# Fitting an antibody to a YlmC/YmxH sporulation protein

A phenylalanine at the end of a short, greasy helix reaches between the starting antibody's heavy chain (HC) and light chain (LC). It belongs to the target, a YlmC/YmxH family sporulation protein from Bacillota.

Target sequence: MVKISDMREKEVINIRDGSRIGVIDDVEVDLGKGIVTAIIIPAPGKVFSFFGKNQDLVIHWKDILKIGIDIILVDLKEVE

Starting antibody Fv: VH: QITLKESGPTLVKPTQTLTLTCTFSGFSLNTPDFGVSWIRQPPGKALEWLASILFSVKKNYNPSLKSRLTVTKDTSKNQVVLTMTNMDPVDTATYYCARLDADGNLYWGQGTLVTVSS VL: DIQMTQSPSSLSTSVGDRVTITCRASQDIDDDLAWYQQKPGKAPKLLIYDADTLASGVASRFSGSGSGTDFTFTISSLQPEDVATYFCQQYDSPPATFGQGTKLEIK

A model of the two together, with the target as the first chain:
């Protein structure tokens, strides 16, 4: 059993290059099915960034490889 | 203190590829939630956003220039690199890199003038 | 792309005067507008974001207002150090776009 609050203490690491992606702030839930569909990592800074609003990173559940004690391991390609 | 410095050629011939490097001091690029943008300003004209990289994986390009631009991060060298292909005299501009931190502060490099001429 | 049109293109006024610069967006951008100050040979400095919110460390004589398509930037009492070019920038829809600037001088 993993609480969302426990997940917020874990660092997200991308297996492709070992980069530190960040720490989750929120999740997406399918209320009809009662399942978590994605984790959300907040964008740095203000919404006044050069590329517009909604710059948070959404990582869909299919791209999550492992949720460990200290790390959430993901497999991410380039996204837009 | 954190600083950004743009480096690369100051004179480029038409059709050549421009490679610009943004080097960070006082800050490691292996930092979660980081963002870096490239912006240019032709002499006497408005700023134009070129490209951004967030989270090392989220890359955005100005649609009008997308086919000519590539942005990459080199964490081992503490650098972000912009490549722009098929340069033309209209691409003459001062090129800036800028960093957005987690507190919402926007830090700019000093800029580097790139002249495209025969 | 969203076009940003500034007015006037240049302005010359006296120390202590009230300065008003306007910016019009080609479509509704809510309040997703920033104002920048740029001095010759320097990178821009953020003054205002979200149309009316003063950035950290920025003097209170600077202010902004507006929403939708029409925005106003004001310097309540012009100081000698305010000589610069001022730009608006929208961040509602990609690509982010900038006004052509207003050059402010002291007579």
């Amino acid at each position: 059993m993993v609480k969302i609050s426990d997940m917020r203490e874990k660092e997200v690491i991308n297996i492709r290059d070992g980069s530190r992606i960040g720490v989750i702030d929120d999740v997406e839930v399918d209320l009809g099915k009662g399942i978590v569909t994605a984790i959300i990592i907040p964008a740095p800074g203000k919404v006044f960034s050069f590329f517009g609003k909604n710059q948070d990173l959404v990582i869909h559940w299919k791209d999550i490889l492992k949720i460990g004690i200290d790390i959430i391991l993901v497999d991410l390609k380039e996204v837009e | 203190q954190i600083t950004l410095k743009e480096s690369g050629p100051t004179l480029v011939k038409p059709t050549q590829t421009l490679t610009l490097t943004c080097t960070f001091s006082g800050f490691s690029l292996n930092t979660p939630d980081f963002g870096v943008s490239w912006i240019r300003q032709p002499p006497g004209k408005a700023l134009e956003w070129l490209a951004s990289i967030l989270f090392s994986v989220k890359k955005n390009y100005n649609p009008s220039l997308k086919s000519r631009l590539t942005v990459t991060k080199d964490t081992s060298k503490n650098q972000v690199v912009l490549t722009m292909t098929n340069m033309d005299p209209v691409d003459t501009a001062t090129y800036y890199c800028a960093r957005l931190d987690a507190d919402g502060n926007l830090y700019w490099g000093q800029g580097t003038l790139v002249t495209v001429s025969s | 792309d969203i076009q940003m049109t500034q007015s006037p293109s240049s302005l010359s006024t006296s120390v202590g005067d009230r300065v008003t610069i306007t910016c019009r967006a080609s479509q509704d951008i809510d309040d997703d507008l920033a104002w920048y100050q740029q001095k010759p040979g320097k990178a821009p400095k953020l003054l205002i974001y979200d149309a009316d919110t003063l950035a950290s460390g920025v003097a209170s004589r600077f202010s902004g207002s507006g929403s939708g398509t029409d925005f106003t930037f004001t310097i309540s009492s012009l100081q000698p150090e305010d000589v610069a070019t001022y730009f608006c920038q929208q961040y509602d829809s990609p690509p982010a776009t900038f006004g052509q600037g207003t050059k402010l001088e002291i007579k």

That phenylalanine is F50. Binder residues carry HC or LC, unprefixed residues are the target's, and numbering is sequential along each chain. All structures and outcomes are computed rather than measured, with each effect judged by comparing scores of predicted interfaces. Each round mutates the incumbent, the best design so far.

## Round 1

What does HC L54I, an isomer swap in CDR-H2, achieve?

It scores about level with the incumbent and is not kept. Leucine touches F51 and Q55, whereas isoleucine retains only F51. LC P94 also reaches F51 now, perhaps offsetting the lost contact.

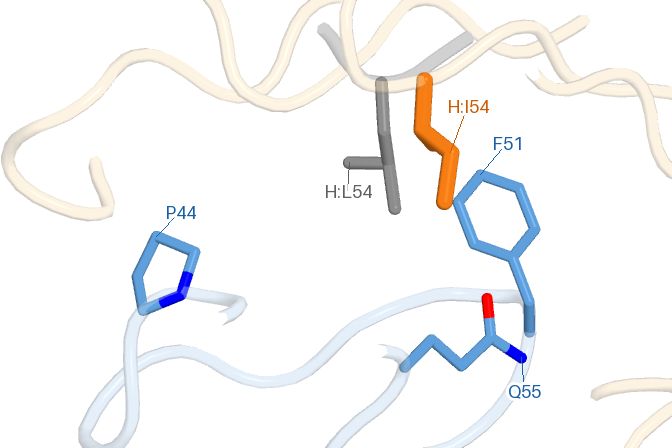
HC L54I near P44, F51 and Q55, with the old side chain gray, the new one orange and target residues blue. The close-ups each come from a single predicted structure, whose polar contacts are dashed; the discussion ignores those that don't recur across predictions.

## Round 2

How does HC F55I, next along CDR-H2, fare?

It is predicted to bind more weakly. The phenyl ring spans a hydrophobic patch of I21, I41, P42 and L57. Isoleucine reaches only I21 and L57, suggesting that greasiness cannot replace the ring's breadth.

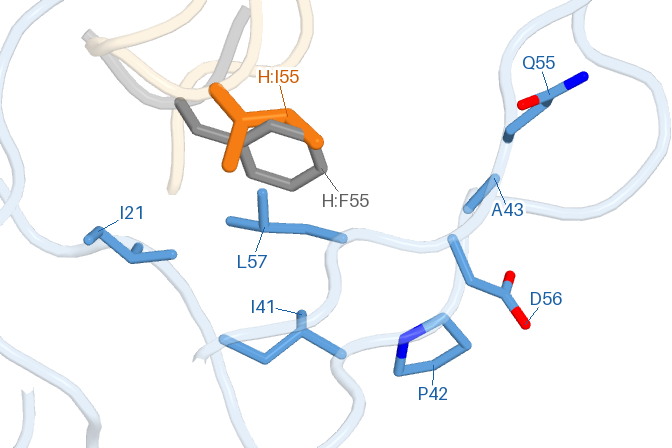
HC F55I with I21, I41, P42 and L57.

## Round 3

What about the smaller branched side chain of HC F55V?

This is a predicted loss. Of the ring's partners, valine holds only L57, and LC F98 loses F50. New contacts elsewhere, including HC V57 with K77, apparently do not compensate.

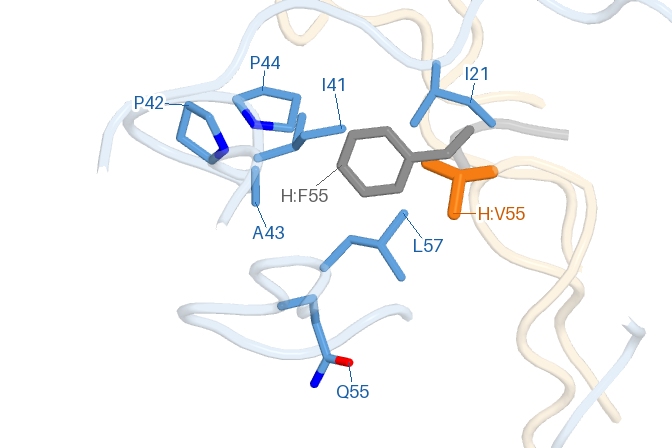
HC F55V beside I21, I41, P42 and L57.

## Round 4

What happens when HC S52W and HC L54W put two tryptophans into CDR-H2?

The pair is inferior by the score. Both positions give up F51: HC W52 meets S49, while HC W54 leaves Q55 too and meets V47. HC F55 also loses P42. The bulk may disturb the loop's fit, though neither mutation can be blamed individually.

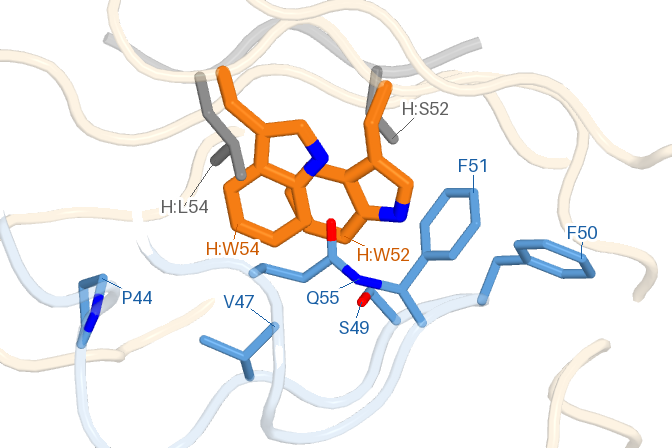
HC S52W and HC L54W with V47, S49, F51 and Q55.

## Round 5

How do HC S56T in CDR-H2 and LC Y91R in CDR-L3 perform together?

They score below the incumbent. Threonine turns a glancing contact with S19 into packing and a hydrogen bond. Arginine exchanges tyrosine's packing against F48 for a hydrogen bond to the V47 backbone. Lost aromatic contact may outweigh the polar additions, but the two effects are not separated.

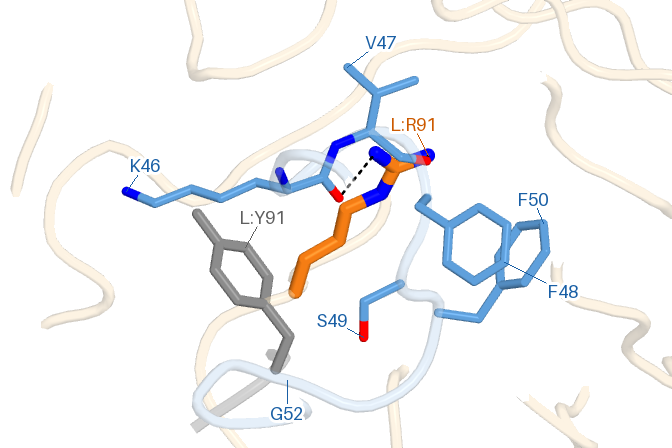
LC Y91R near V47, F48 and F50.

## Round 6

Does removing a CDR-H3 charge with HC D103N matter?

The score is essentially unchanged, and the incumbent stays. Neither aspartate nor asparagine touches the target consistently, which probably explains the indifference.

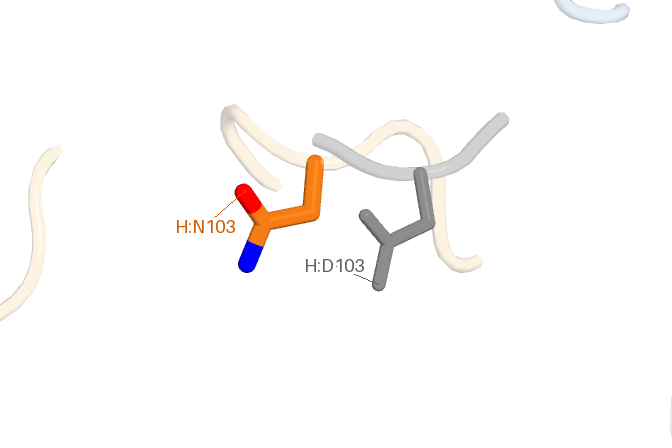
HC D103N, with no target residue near enough to draw.

## Round 7

What follows from making a CDR-H2 position small and polar with HC F55S?

Predicted binding weakens. Serine has no lasting hold on the patch that the ring covers, as might be expected of a short hydroxyl group facing hydrocarbon. The pose also shifts, with F51 replacing F50 against HC S37 and HC I39.

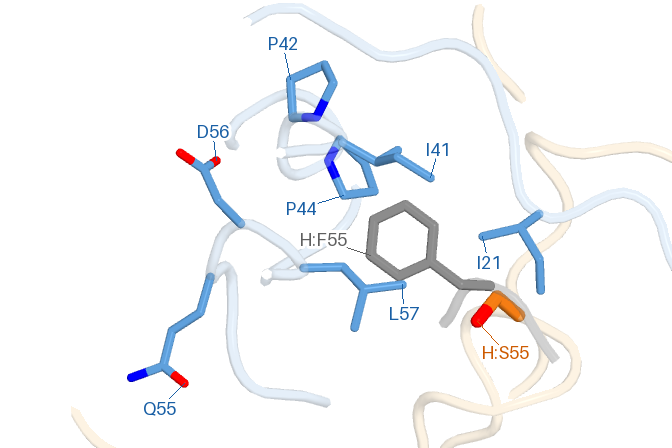
HC F55S with I21, I41, P42 and L57.

## Round 8

How does an acid in CDR-H2, HC V57D, compare?

It brings a large predicted loss. Valine rests against L57 and L76 while its backbone hydrogen-bonds to that of V79. The variant has no reliable pose, so its contacts are unknown. A plausible cause is the cost of stripping water from a carboxylate in a site suited to a compact hydrophobe.

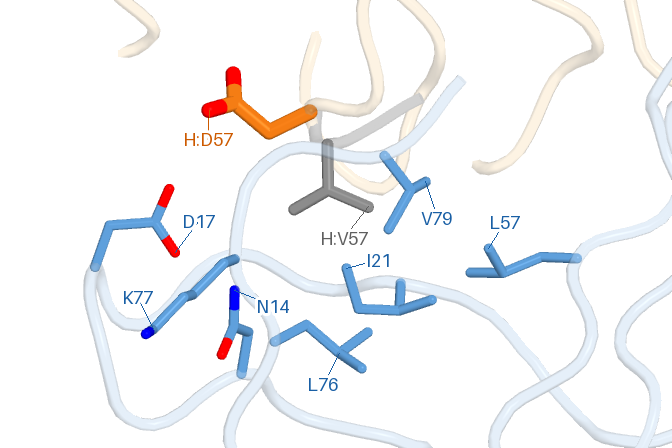
HC V57D laid onto the incumbent's pose, near L57, L76 and V79.

## Round 9

What comes of pairing HC K58I in CDR-H2 with HC A102G in CDR-H3?

The result is roughly a tie, and neither is kept. Lysine only grazes the target, whereas isoleucine settles against Q55, L57 and V79. Glycine, like alanine, hardly reaches P44. Meanwhile F50 loses HC S37, HC I39 and HC W49, so the changes may cancel.

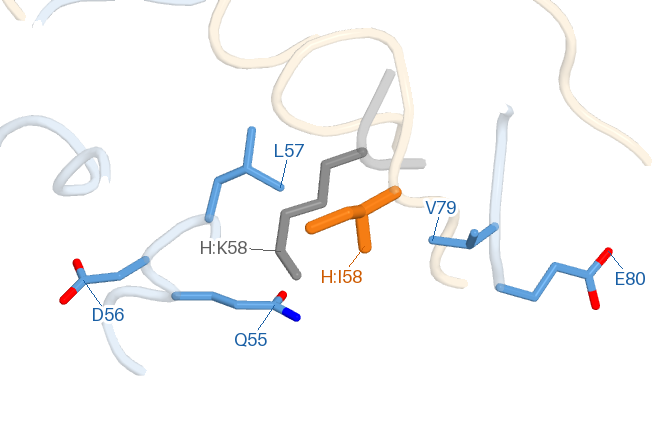
HC K58I beside Q55, L57 and V79.

## Round 10

Where does HC V57E, with its longer acidic side chain, land?

It scores far below the incumbent. The complex cannot be placed with confidence, so nothing shows what replaces valine's contacts with L57 and L76. Extra reach seems not to resolve the mismatch between charge and greasy surroundings.

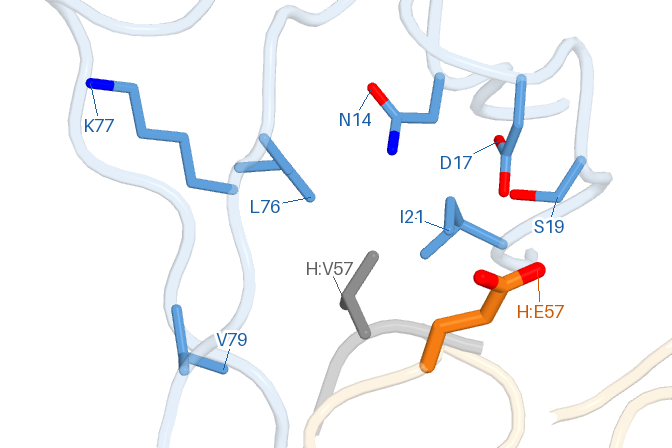
HC V57E laid onto the incumbent's pose, near I21, L76 and V79.

## Round 11

What is the effect of HC F34Y in CDR-H1 together with HC V57M?

The variant is predicted to bind much more weakly, and its pose is uncertain. In the incumbent, HC F34 merely brushes P44, while HC V57 sits against L57 and L76. Methionine is nonpolar but long, so shape may matter at the valine site, although the tyrosine could also be responsible.

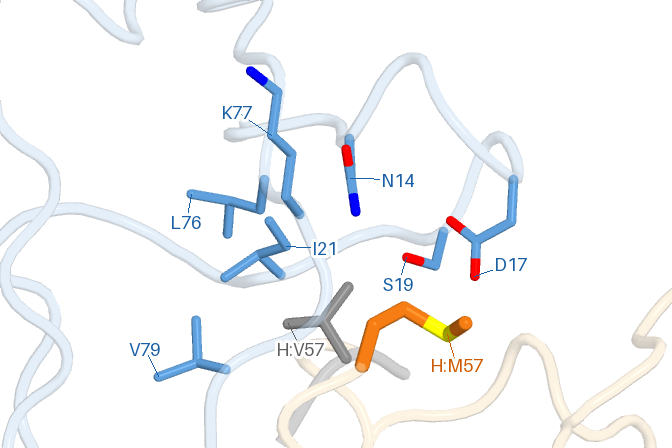
HC V57M with I21, L76, K77 and V79.

## Round 12

How does trimming a ring to a methyl group with HC F55A turn out?

It is inferior by the score. Alanine scarcely reaches I21 and L57 and loses I41 and P42. Isoleucine, valine, serine and alanine all fall short here, consistent with a patch that needs broad hydrophobic cover.

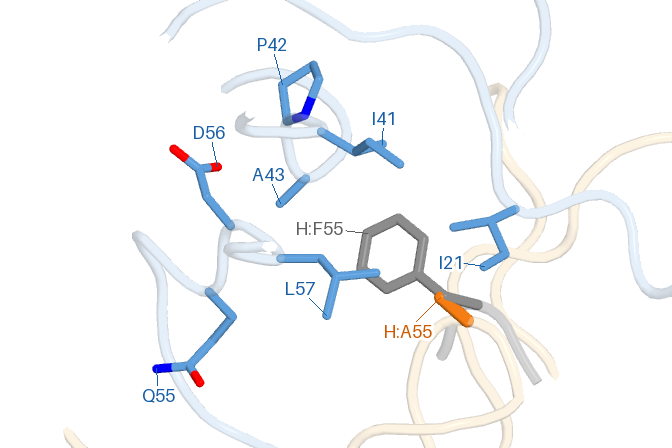
HC F55A near I21, I41, P42 and L57.

## Round 13

What if HC D101L removes an acid from CDR-H3 while LC Y91D adds one to CDR-L3?

The score hardly moves, so the starting design remains the incumbent. HC L101 only skims P44, like the aspartate it replaces. LC D91 keeps the F48 contact that arginine loses in round 5 and adds a salt bridge to K53. However, HC N30 and HC P32 let go of R20, possibly erasing any benefit.

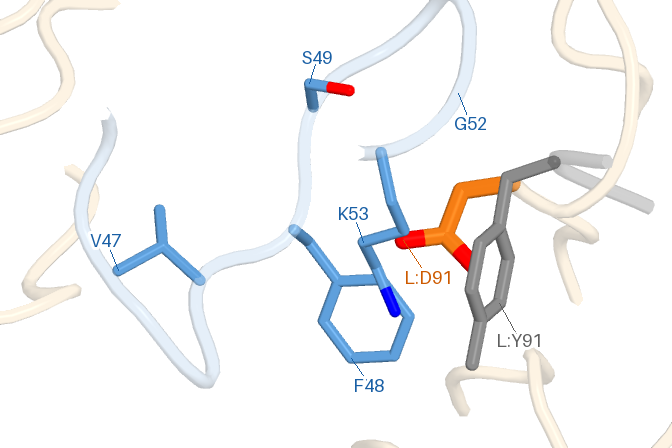
LC Y91D with F48, G52 and K53.

## Round 14

What does adding a side chain to CDR-H3 through HC G104D do?

It yields a predicted gain and is carried forward. Glycine has no consistent contact, but aspartate lies against K46 and hydrogen-bonds to its backbone, and an acid plausibly suits this lysine's neighborhood. The pose shifts, seating F51 instead of F50 against HC S37 and HC I39. A similar exchange accompanies the loss in round 7, so the new hold on K46 is the likelier explanation.

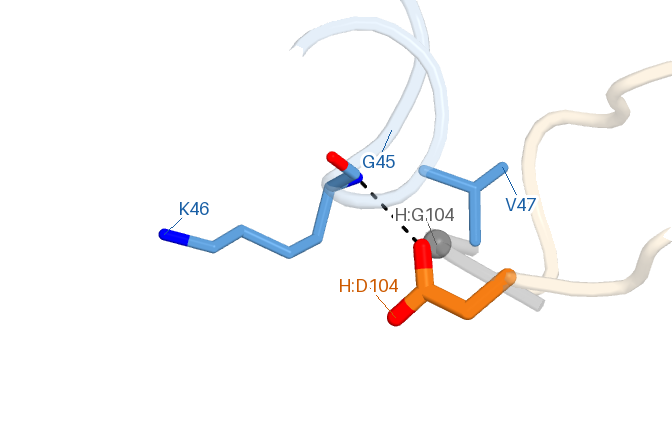
HC G104D beside G45, K46 and V47.

## Round 15

How does HC N30T in CDR-H1 fare on this background?

It scores below the incumbent and is dropped. Asparagine leans on R20 and hydrogen-bonds to its backbone. Threonine instead touches G18 and pairs with R20 backbone to backbone. HC D33 and HC F55 both lose P44, which may contribute.

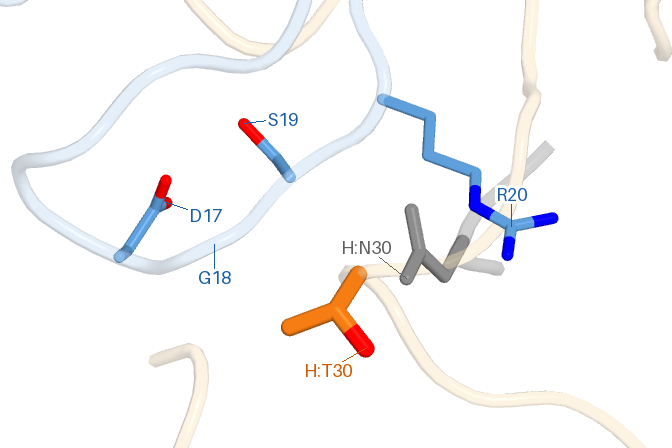
HC N30T with G18, S19 and R20.

## Round 16

What happens when HC N30T comes with HC D33Y, also in CDR-H1?

The pair is predicted to bind more tightly and becomes the incumbent. Whereas aspartate contacts only P44, HC Y33 covers G22, I41 and P44, hydrogen-bonds to the V23 backbone, and pairs its main chain with R20 and I21. HC T30 touches G18 and S19 and bonds to the R20 backbone.

Since HC N30T alone is a loss, the gain points to tyrosine, which can offer this strand both a flat ring and a hydroxyl. Whether threonine helps alongside it is untested.

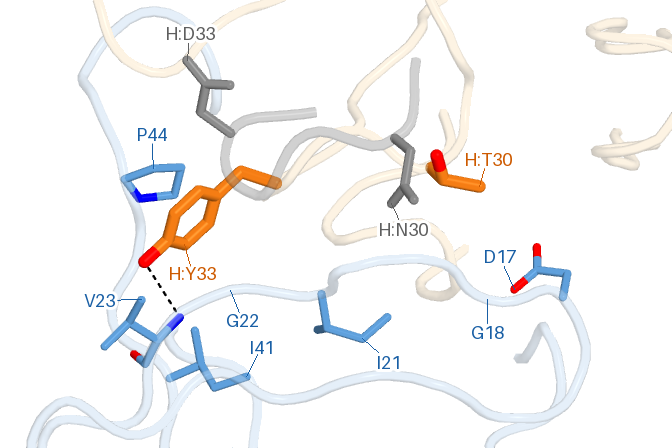
HC N30T and HC D33Y with G18, G22, V23, I41 and P44.

## Round 17

How does LC P94L in CDR-L3 compare?

It is a predicted loss, so proline stays. Proline only brushes K53, whereas leucine presses against G52 and K53, and HC L54 gains G52. These added contacts do not explain the result; proline's rigidity may help shape the loop.

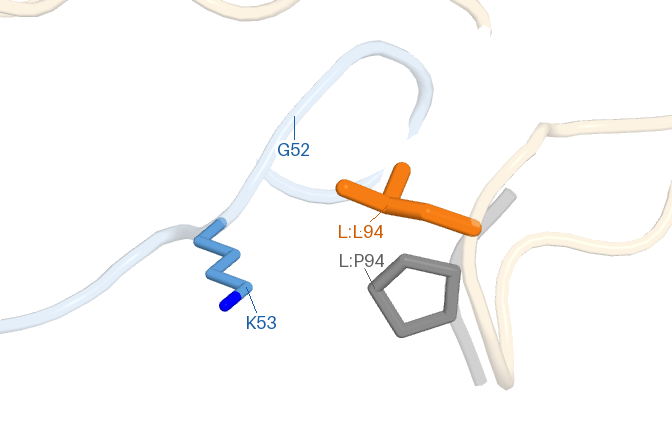
LC P94L near G52 and K53.

## What the predictions favor

The best design, from round 16, carries HC N30T, HC D33Y and HC G104D. It scores far above the start, and its interface is confidently predicted.

Final sequence: VH: QITLKESGPTLVKPTQTLTLTCTFSGFSLTTPYFGVSWIRQPPGKALEWLASILFSVKKNYNPSLKSRLTVTKDTSKNQVVLTMTNMDPVDTATYYCARLDADDNLYWGQGTLVTVSS VL: DIQMTQSPSSLSTSVGDRVTITCRASQDIDDDLAWYQQKPGKAPKLLIYDADTLASGVASRFSGSGSGTDFTFTISSLQPEDVATYFCQQYDSPPATFGQGTKLEIK

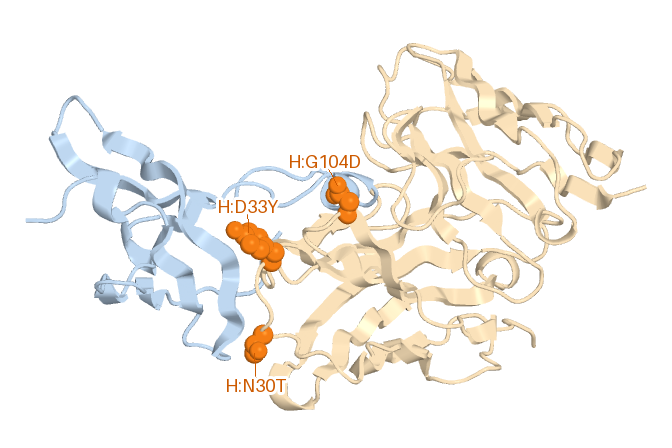
The final complex, with the target pale blue, the binder pale orange and side chains that differ from the start as orange spheres.

In this model, the target's phenylalanines occupy a largely nonpolar cleft between the chains. F51 meets HC I39, HC W49, HC W108 and LC F98, while F50 meets LC L46, LC Y49 and LC Y91. Salt bridges flank them, including HC K59 to E78, HC K66 to E80 and LC D50 to K46.

The predictions favor broad aromatics at HC F55 and HC Y33, covering the surface around I41 and P44. They also favor compact, nonpolar HC V57 beside L76, with its backbone paired to V79, and a short acid, HC D104, bonding to the K46 and V47 backbone.

They argue most strongly against acids in place of HC V57. They also disfavor shrinking HC F55, putting tryptophans at HC S52 and HC L54 together, making HC N30T without its tyrosine partner, and trading LC P94 for leucine, even though that adds contact.